# Substitutions in a minibinder against a DUF2255 family protein

The target is a DUF2255 family protein from Lactobacillaceae.

Target sequence: MKIKVDERKKVMSNWINEELNEFDKAPTLQNKPLNDDGATFEEENPVWEVVANDKLYIRGAKGTQDTKWYIAGVKNGGQVGLNGKNYNVKYVPVKDKSEIDAVTAAFNKKYEGQYPIDLMVSDKVALATVELVKQ

Starting binder sequence: QEEEEEEGDSPEMRRLKREAYGIVDEMAAAGASEDMISALRAWLFFVFDLKDIPLYQAAVEALREQLRRLQ

This is the structural model for those sequences.
């Protein structure tokens, strides 16, 4: 009787542990948000990614209004690539502050010490946190 | 031989971008791993998208320090 399933949505991650470990090890993934045509990509660029609580995340540099891949990806979905594999994903904006803070901690853990990371964990960039949900 | 978009960039921004990517190329030649080079290029793309010259300067200075450690 500890958990009411109907009141608490279980966030189902379609990522398997092996995939998450690969993303956690890799310094970047290829980010491929779809254009409105559903067939061509708005861009195909490497971005930093982190894994937190069995979920995969990226962040937009210019926030939610000026980051082209964020706008296209949230609207249309897309693909992410790693190690010669492509995965269909939805780009789900993260609005919960404690989830955003966990993602910030993951960025600090993964990249701090080797790169000037302050920009990736700034308030503006943190608000553009996106969960990549494998389809 | 520009690797970045030049639309909207000032001459100083273009110069700093060329310098930063040049340092990354030198790091690759000095034996930096492909993973490090990939992460640095993605990081620079993020920094340069902010269009803030002081941040570009800080990025170049950080890259010079990393290159010195490899040499």
């Amino acid at each position: 009787m500890k958990i009411k399933v109907d009141e608490r949505k279980k966030v189902m991650s379609n990522w398997i542990n092996e995939e998450l470990n690969e993303f956690d090890k890799a310094p970047t993934l290829q980010n491929k948000p779809l254009n409105d045509d559903g067939a061509t990509f708005e861009e195909e660029n490497p971005v930093w990614e982190v894994v937190a609580n069995d979920k995969l995340y990226i962040r937009g540099a210019k926030g939610t209004q000026d980051t082209k891949w964020y706008i296209a990806g949230v609207k249309n979905g897309g693909q992410v690539g790693l190690n010669g594999k492509n995965y269909n994903v939805k780009y789900v904006p993260v609005k919960d502050k404690s989830e955003i803070d966990a993602v910030t901690a993951a960025f600090n853990k993964k990249y701090e010490g080797q790169y000037p990371i302050d920009l990736m964990v700034s308030d503006k960039v943190a608000l553009a946190t996106v969960e990549l949900v494998k389809q | 031989q520009e690797e970045e978009e030049e639309e909207g960039d000032s001459p100083e921004m273009r110069r700093l971008k060329r310098e930063a990517y040049g340092i990354v190329d030198e790091m690759a030649a000095a034996g930096a791993s492909e993973d490090m080079i990939s992460a640095l290029r993605a990081w620079l793309f993020f920094v340069f998208d902010l269009k803030d010259i002081p941040l570009y300067q800080a990025a170049v200075e950080a890259l010079r320090e990393q290159l010195r450690r490899l040499q």

All structures described here are computed models of the binder with its target, and every outcome is a prediction drawn from them rather than a measurement.

1. The first candidate combines Asp35Leu, Ala39Ile and Leu50Trp in binder helix 3 and is computed to be unfavorable. All three substitutions add nonpolar bulk, but neither this candidate nor the starting design can be placed reliably on the target, so contacts cannot explain the result. The starting design remains the incumbent, the best design so far.

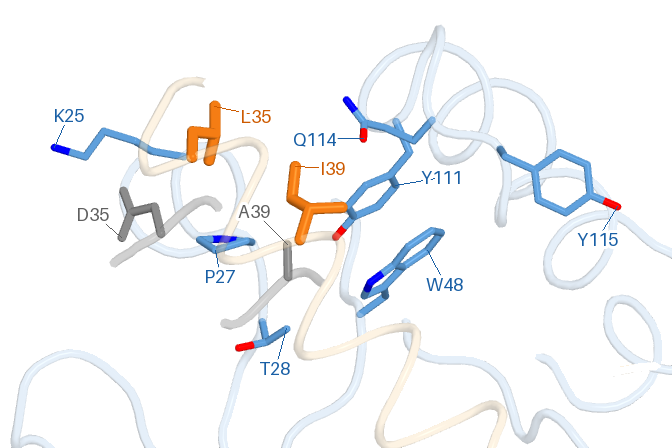
Ala39Ile and Asp35Leu, with old side chains in gray, new ones in orange, and target residues including Pro27, Trp48 and Tyr115 in blue. Dashes in these pictures mark polar contacts in a single prediction; only those that persist from model to model count as bonds in the text.

2. Ala42Gly with Phe46Asp is computed to be neutral. Glycine tends to loosen a helix, and aspartate puts a charge where helix 3 had an aromatic ring. The binder's placement is uncertain with or without them, and neither is kept.

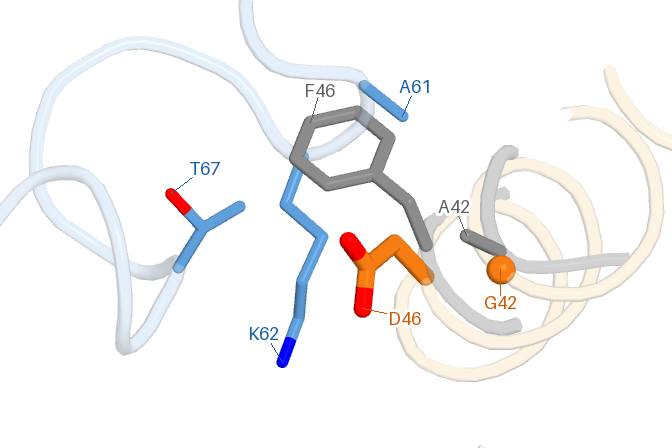
Phe46Asp and Ala42Gly near target Ala61, Lys62 and Thr67, with the old binder laid onto the new pose.

3. Phe46Ile alone also makes no appreciable computed difference. The side chain stays hydrophobic but becomes smaller and branched. With the binding arrangement still undefined, this says little about what the position needs, and Phe46 stays.

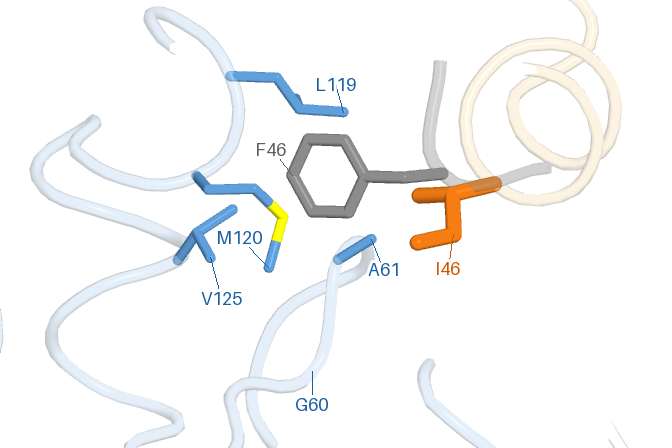
Phe46Ile with target Gly60, Ala61, Leu119, Met120 and Val125.

4. Gln66Met, in helix 4, is computed to be favorable. The binder now takes a well-defined position, with Met66 resting against target Pro116. A flexible nonpolar side chain plausibly suits the proline ring better than a polar amide does. This candidate becomes the incumbent.

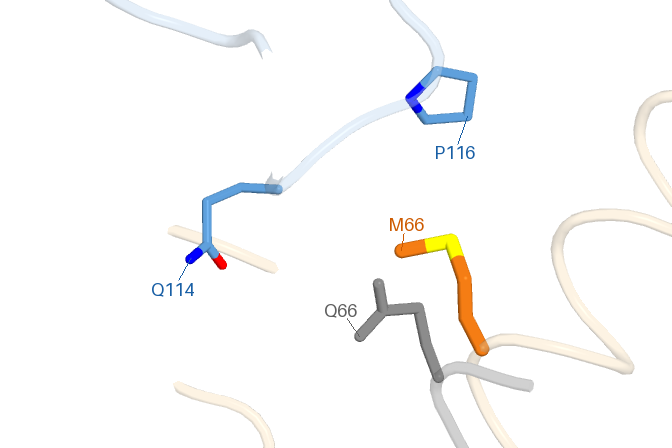
Gln66Met beside target Gln114 and Pro116.

5. Adding a hydroxyl through Phe46Tyr is computed to be unfavorable. In the incumbent, Phe46 lies among target Gly60, Ala61, Leu119, Met120 and Val125, of which tyrosine retains only Ala61. Binder Met36 also leaves target Tyr115, binder Phe45 leaves target Asn45, and the backbone hydrogen bond from binder Asp49 to target Lys62 disappears. The largely nonpolar pocket probably cannot accommodate the hydroxyl without displacing the helix.

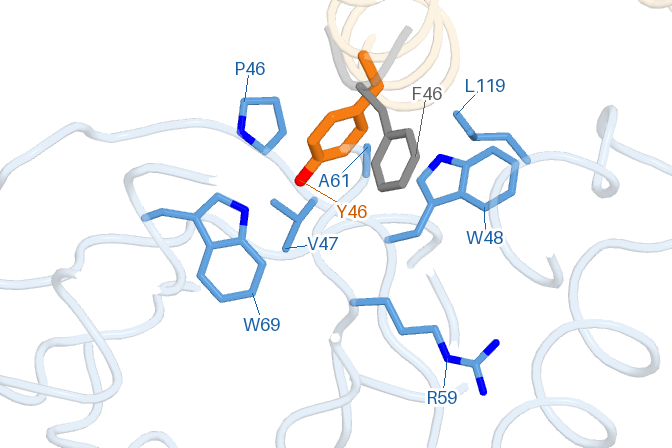
Phe46Tyr among target residues including Trp48, Arg59, Ala61 and Leu119.

6. Together, Met36Trp, Trp43Leu and Phe45Gln are computed to be strongly unfavorable. Beforehand, Met36 contacts target Tyr115, Trp43 lies against target Trp48 and Pro116, and Phe45 meets target Asn45. Afterward the binder has no dependable placement. Reshaping so much of helix 3 probably spoils its fit, though no single substitution can be blamed.

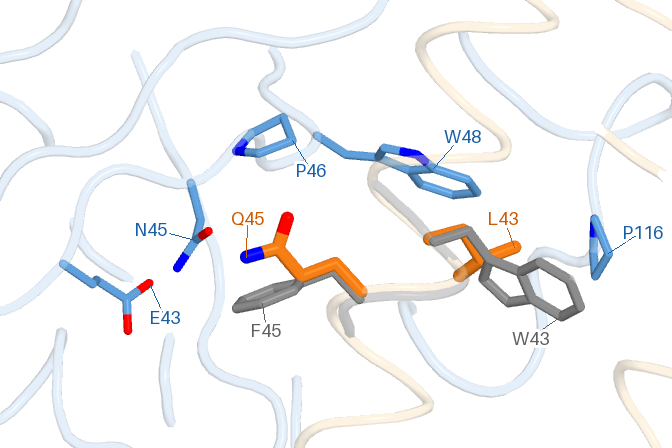
Trp43Leu and Phe45Gln near target Asn45, Trp48 and Pro116, with the candidate laid onto the earlier design's pose.

7. The combination of Ser38Met, Phe45Val and Ile53Val is computed to be favorable. Binder position 38 trades a hydrogen bond to target Thr28 for nonpolar contact with target Pro27. Val45 still reaches target Asn45, while position 53, in helix 4, has no lasting contact in either form. The gain comes although binder Met36, Phe46 and Leu50 lose touch with target Tyr115, Gly60 and Lys62, respectively. Methionine against proline may contribute, but its effect is not isolated here. All three substitutions are carried forward.

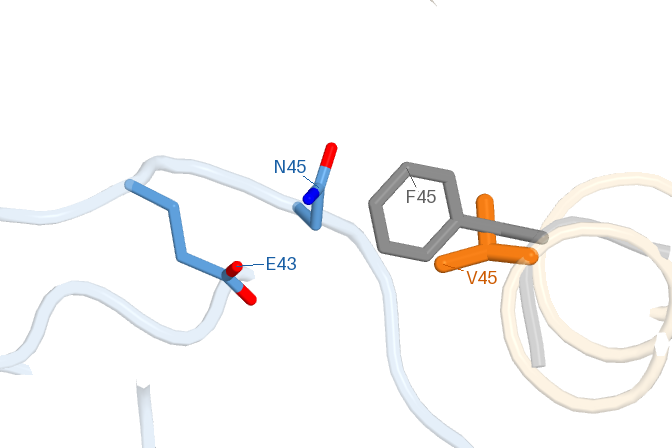
Phe45Val with target Glu43 and Asn45.

8. Phe46Ile, made this time in the new incumbent, is computed to be strongly unfavorable. Phenylalanine contacts target Ala61, Leu119, Met120 and Val125, whereas with isoleucine the complex is no longer reliably defined. The same substitution is neutral in candidate 3, probably because the starting design has no settled interface to lose.

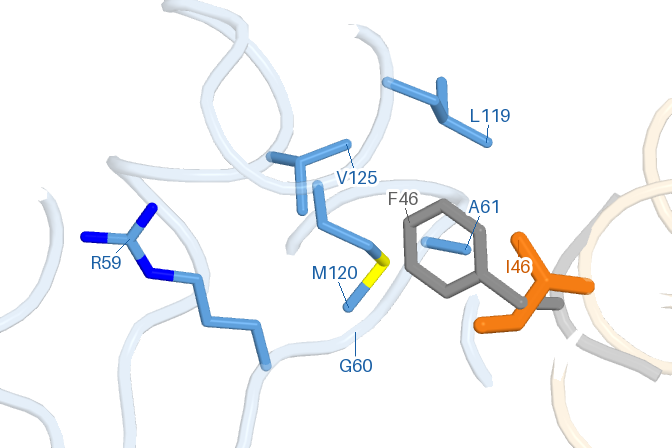
Phe46Ile amid target residues including Ala61, Leu119, Met120 and Val125.

9. For Phe46Val, the computed outcome is again strongly unfavorable. Valine keeps contact with target Ala61 and Leu119 but falls short of Met120 and Val125, and renewed contact between binder Met36 and target Tyr115 does not compensate. Taken with isoleucine and tyrosine, this suggests that the pocket needs the reach of a flat ring with no polar tip.

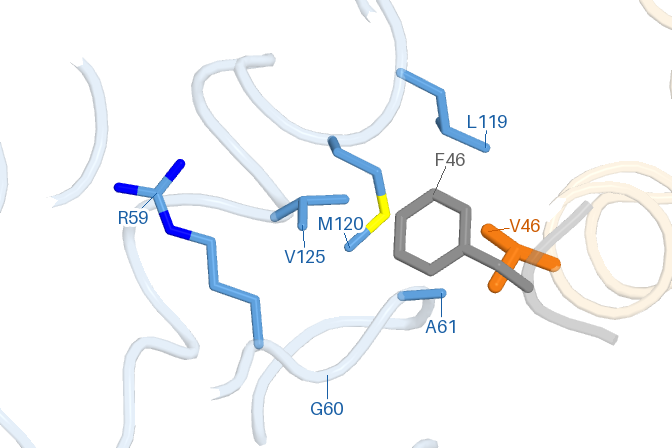
Phe46Val with target Arg59, Gly60, Ala61, Leu119, Met120 and Val125.

10. Trp43Met is computed to be unfavorable. Methionine meets target Trp48 and Pro116 as tryptophan does, and binder Met36 and Phe46 even regain target Tyr115 and Gly60, respectively. The contacts alone therefore do not explain the decline. A broad, rigid indole may cover the target's rings better than a flexible chain can.

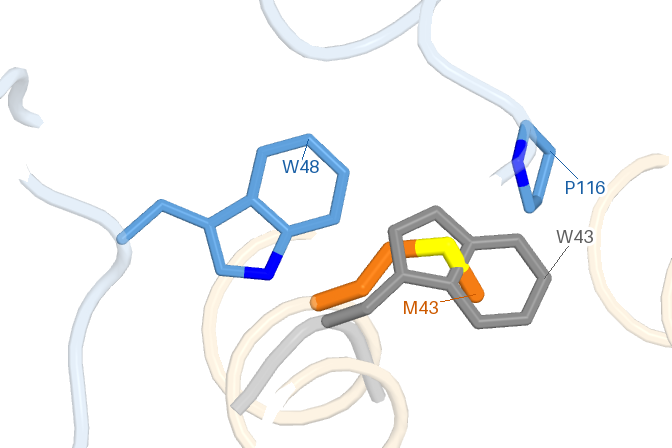
Trp43Met against target Trp48 and Pro116.

11. Introducing a charge with Val45Glu is computed to be unfavorable. Valine sits against target Asn45, while glutamate finds no stable partner. Binder Ala42 loses target Thr28 and Val47, and binder Leu50 loses target Ala61, although Phe46 picks up target Gly60. The carboxylate may prefer solvent or be repelled by nearby target Glu43, unsettling the neighboring helical turns.

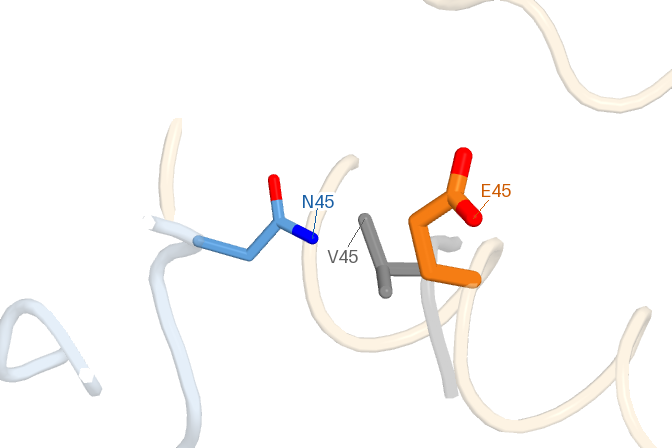
Val45Glu beside target Asn45.

12. Asp52Ser, in the loop between helices 3 and 4, is computed to be favorable. Neither side chain makes persistent contact with the target, but binder Met36 returns to target Tyr115. The benefit appears indirect, perhaps arising from altered loop geometry or the removal of a negative charge. Ser52 joins the incumbent.

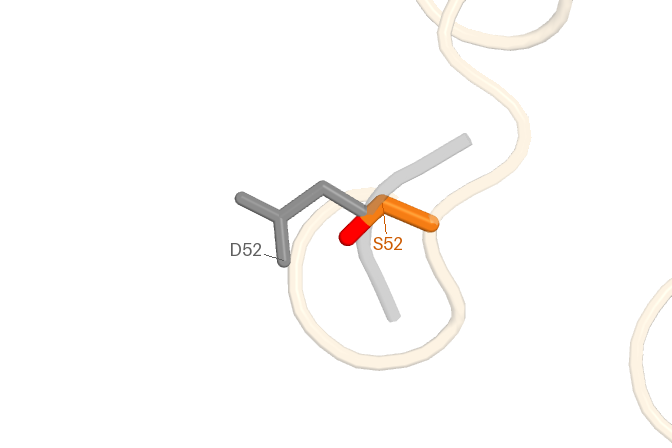
Asp52Ser, with no target residue close enough to be drawn.

13. The aromatic exchange Trp43Phe is computed to be unfavorable. Both rings contact target Trp48 and Pro116, but in this incumbent tryptophan also donates a hydrogen bond to the Pro116 backbone, which phenylalanine cannot do. Losing that bond, some ring surface or both probably outweighs a new contact between binder Leu50 and target Lys62.

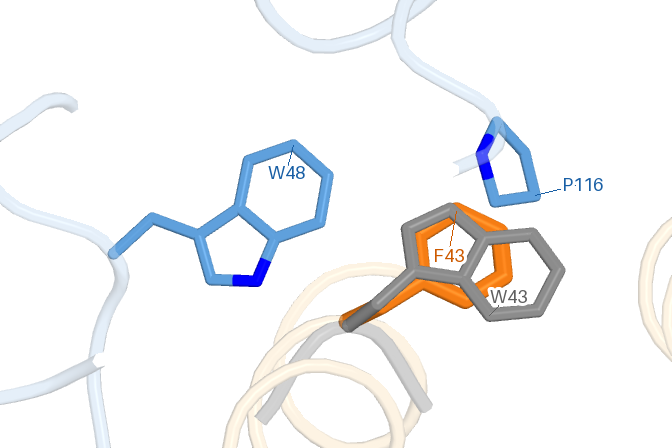
Trp43Phe with target Trp48 and Pro116.

14. A candidate carrying Glu2Ser, Asp35Met and Val45Gln is computed to be strongly unfavorable. Position 2, in helix 1, stays off the interface, and position 35 contacts target Pro27 either way. Gln45 only grazes target Asn45 and Pro46, against which valine sits closely. Binder Ala42 also loses target Thr28, while Leu50 gains target Lys62. A polar residue at position 45 is a plausible cause, given candidate 11, but the other substitutions may share responsibility.

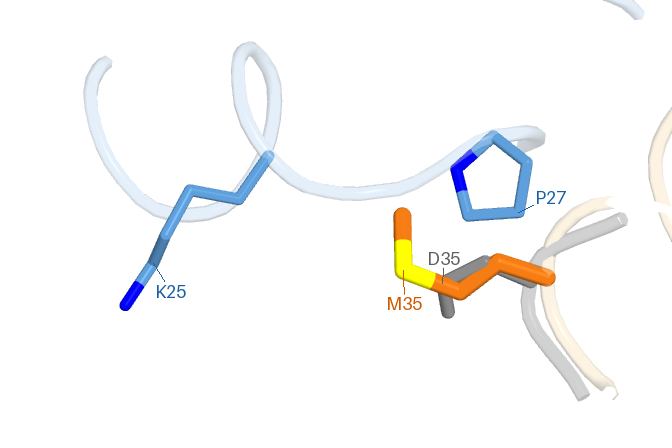
Asp35Met near target Lys25 and Pro27.

15. Pairing Met38Ile with Trp43Phe is computed to be strongly unfavorable. Ile38 contacts target Thr28 as well as Pro27, and Phe43 again lacks the hydrogen bond to target Pro116. Binder Ala42 and Val45 separate from target Thr28 and Pro46, respectively. Because the decline exceeds that for Trp43Phe alone, isoleucine appears to add a cost of its own.

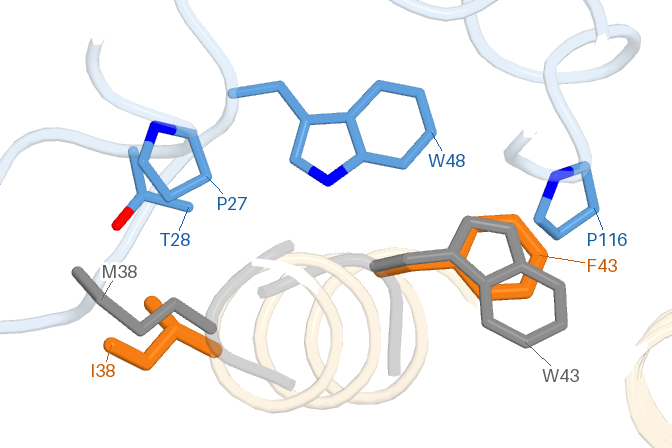
Trp43Phe and Met38Ile with target Pro27, Thr28, Trp48 and Pro116.

16. On its own, Met38Thr is computed to be unfavorable. Like isoleucine, threonine touches target Pro27 and Thr28, and binder Val45 again loses target Pro46. Both side chains branch close to the backbone, which suits a helix less well than methionine does and may hold this stretch away from the target.

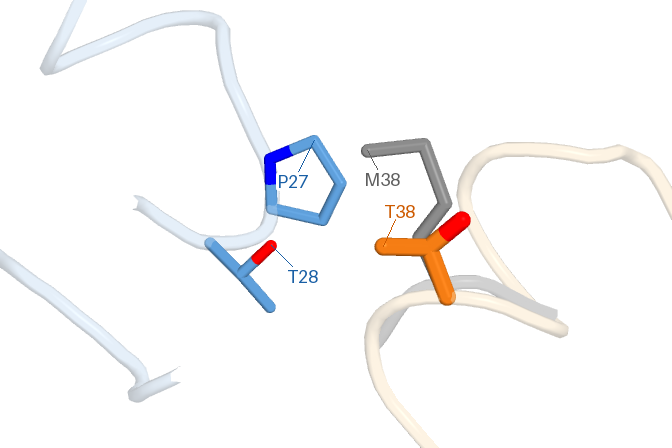
Met38Thr beside target Pro27 and Thr28.

17. Gln1Leu, Glu2Gln and Met36Gln are jointly computed to be unfavorable. The N-terminal positions have no sustained contact with the target before or after. Gln36 stays against target Tyr115, but binder Val45 loses target Pro46. An amide may be a poorer partner than methionine for the tyrosine ring, although this candidate does not test that separately.

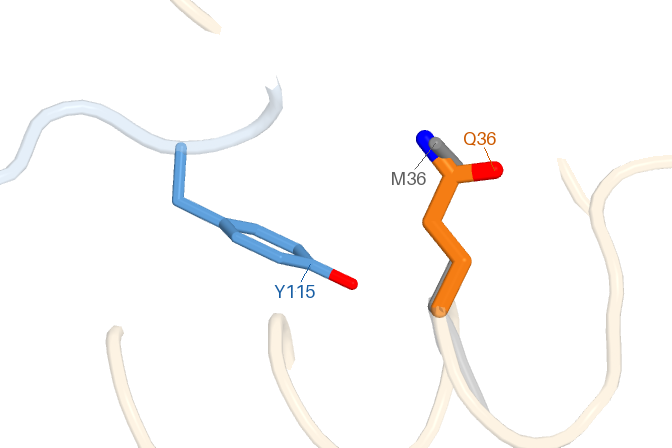
Met36Gln against target Tyr115.

18. The computed effect of Ala39Val with Asp49Glu is favorable. Where alanine rests only against target Tyr115, valine also reaches target Pro27, Trp48 and Tyr111, and it keeps the backbone hydrogen bond to Trp48. Glu49 preserves the backbone hydrogen bond to target Lys62 and adds contact with target Ala61, though it approaches the like charge of target Glu43. Binder Trp43 loses its hydrogen bond to target Pro116. Better filling of an aromatic recess by valine is a reasonable explanation, but the substitutions are not separated. Both are carried forward.

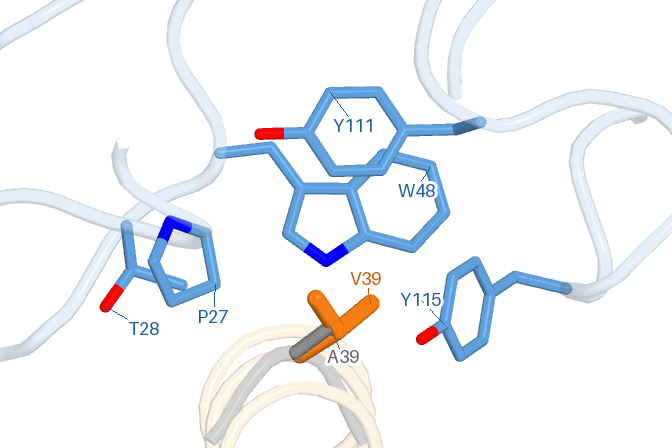
Ala39Val among target Pro27, Thr28, Trp48, Tyr111 and Tyr115.

19. Ile23Leu, in helix 2, is computed to be neutral. The side chains are alike in size and hydrophobicity, and neither engages the target consistently. The incumbent keeps Ile23.

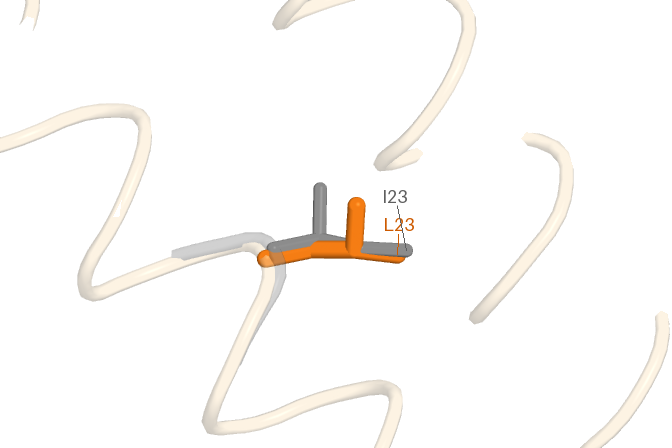
Ile23Leu, with no target residue near enough to be shown.

The best design overall is candidate 18, which carries Ser38Met, Ala39Val, Phe45Val, Asp49Glu, Asp52Ser, Ile53Val and Gln66Met. It is computed to be far more favorable than the starting design, and its interface is predicted with confidence.

Final binder sequence: QEEEEEEGDSPEMRRLKREAYGIVDEMAAAGASEDMIMVLRAWLVFVFELKSVPLYQAAVEALREMLRRLQ

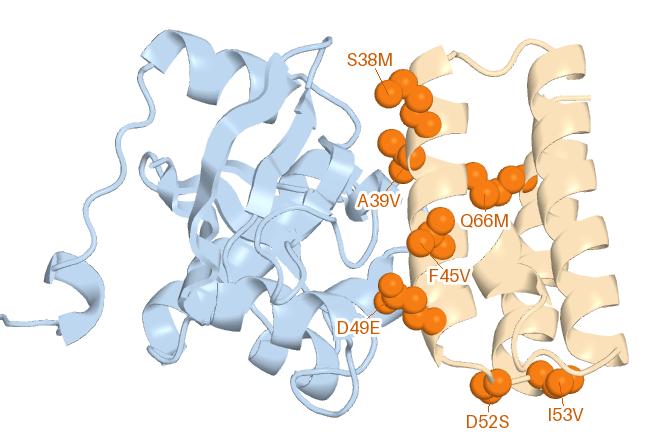
The whole final complex, with the target in pale blue, the binder in pale orange, and side chains that differ from the start as orange spheres.

Against this target, the predictions favor a largely nonpolar face on binder helix 3, built around Phe46 and Trp43. Phe46 fills the pocket formed by target Gly60, Ala61, Leu119, Met120 and Val125, where neither a smaller branched side chain nor tyrosine serves as well. Trp43 covers target Trp48 and Pro116 and is preferred to methionine or phenylalanine. Its breadth may matter more than its hydrogen bond, which the final design lacks.

Around these anchors, the models favor unbranched Met38 against target Pro27 and nonpolar Val45 against target Asn45 and Pro46. Val39, among target Pro27, Trp48, Tyr111 and Tyr115, and Met36, against target Gln114 and Tyr115, are supported only by combined substitutions. Binder Asp35, Leu40, Ala42 and Leu50 complete the face, along with Glu49 and its backbone hydrogen bond to target Lys62. Outside helix 3, Met66 and Ser52 are each computed to help, although neither belongs to the final predicted interface.

The predictions argue against replacing either aromatic anchor, against β-branched residues at binder position 38, and against a negative charge at position 45. More tentatively, they also disfavor glutamine at positions 36 and 45, where hydrophobic side chains are the better supported choice.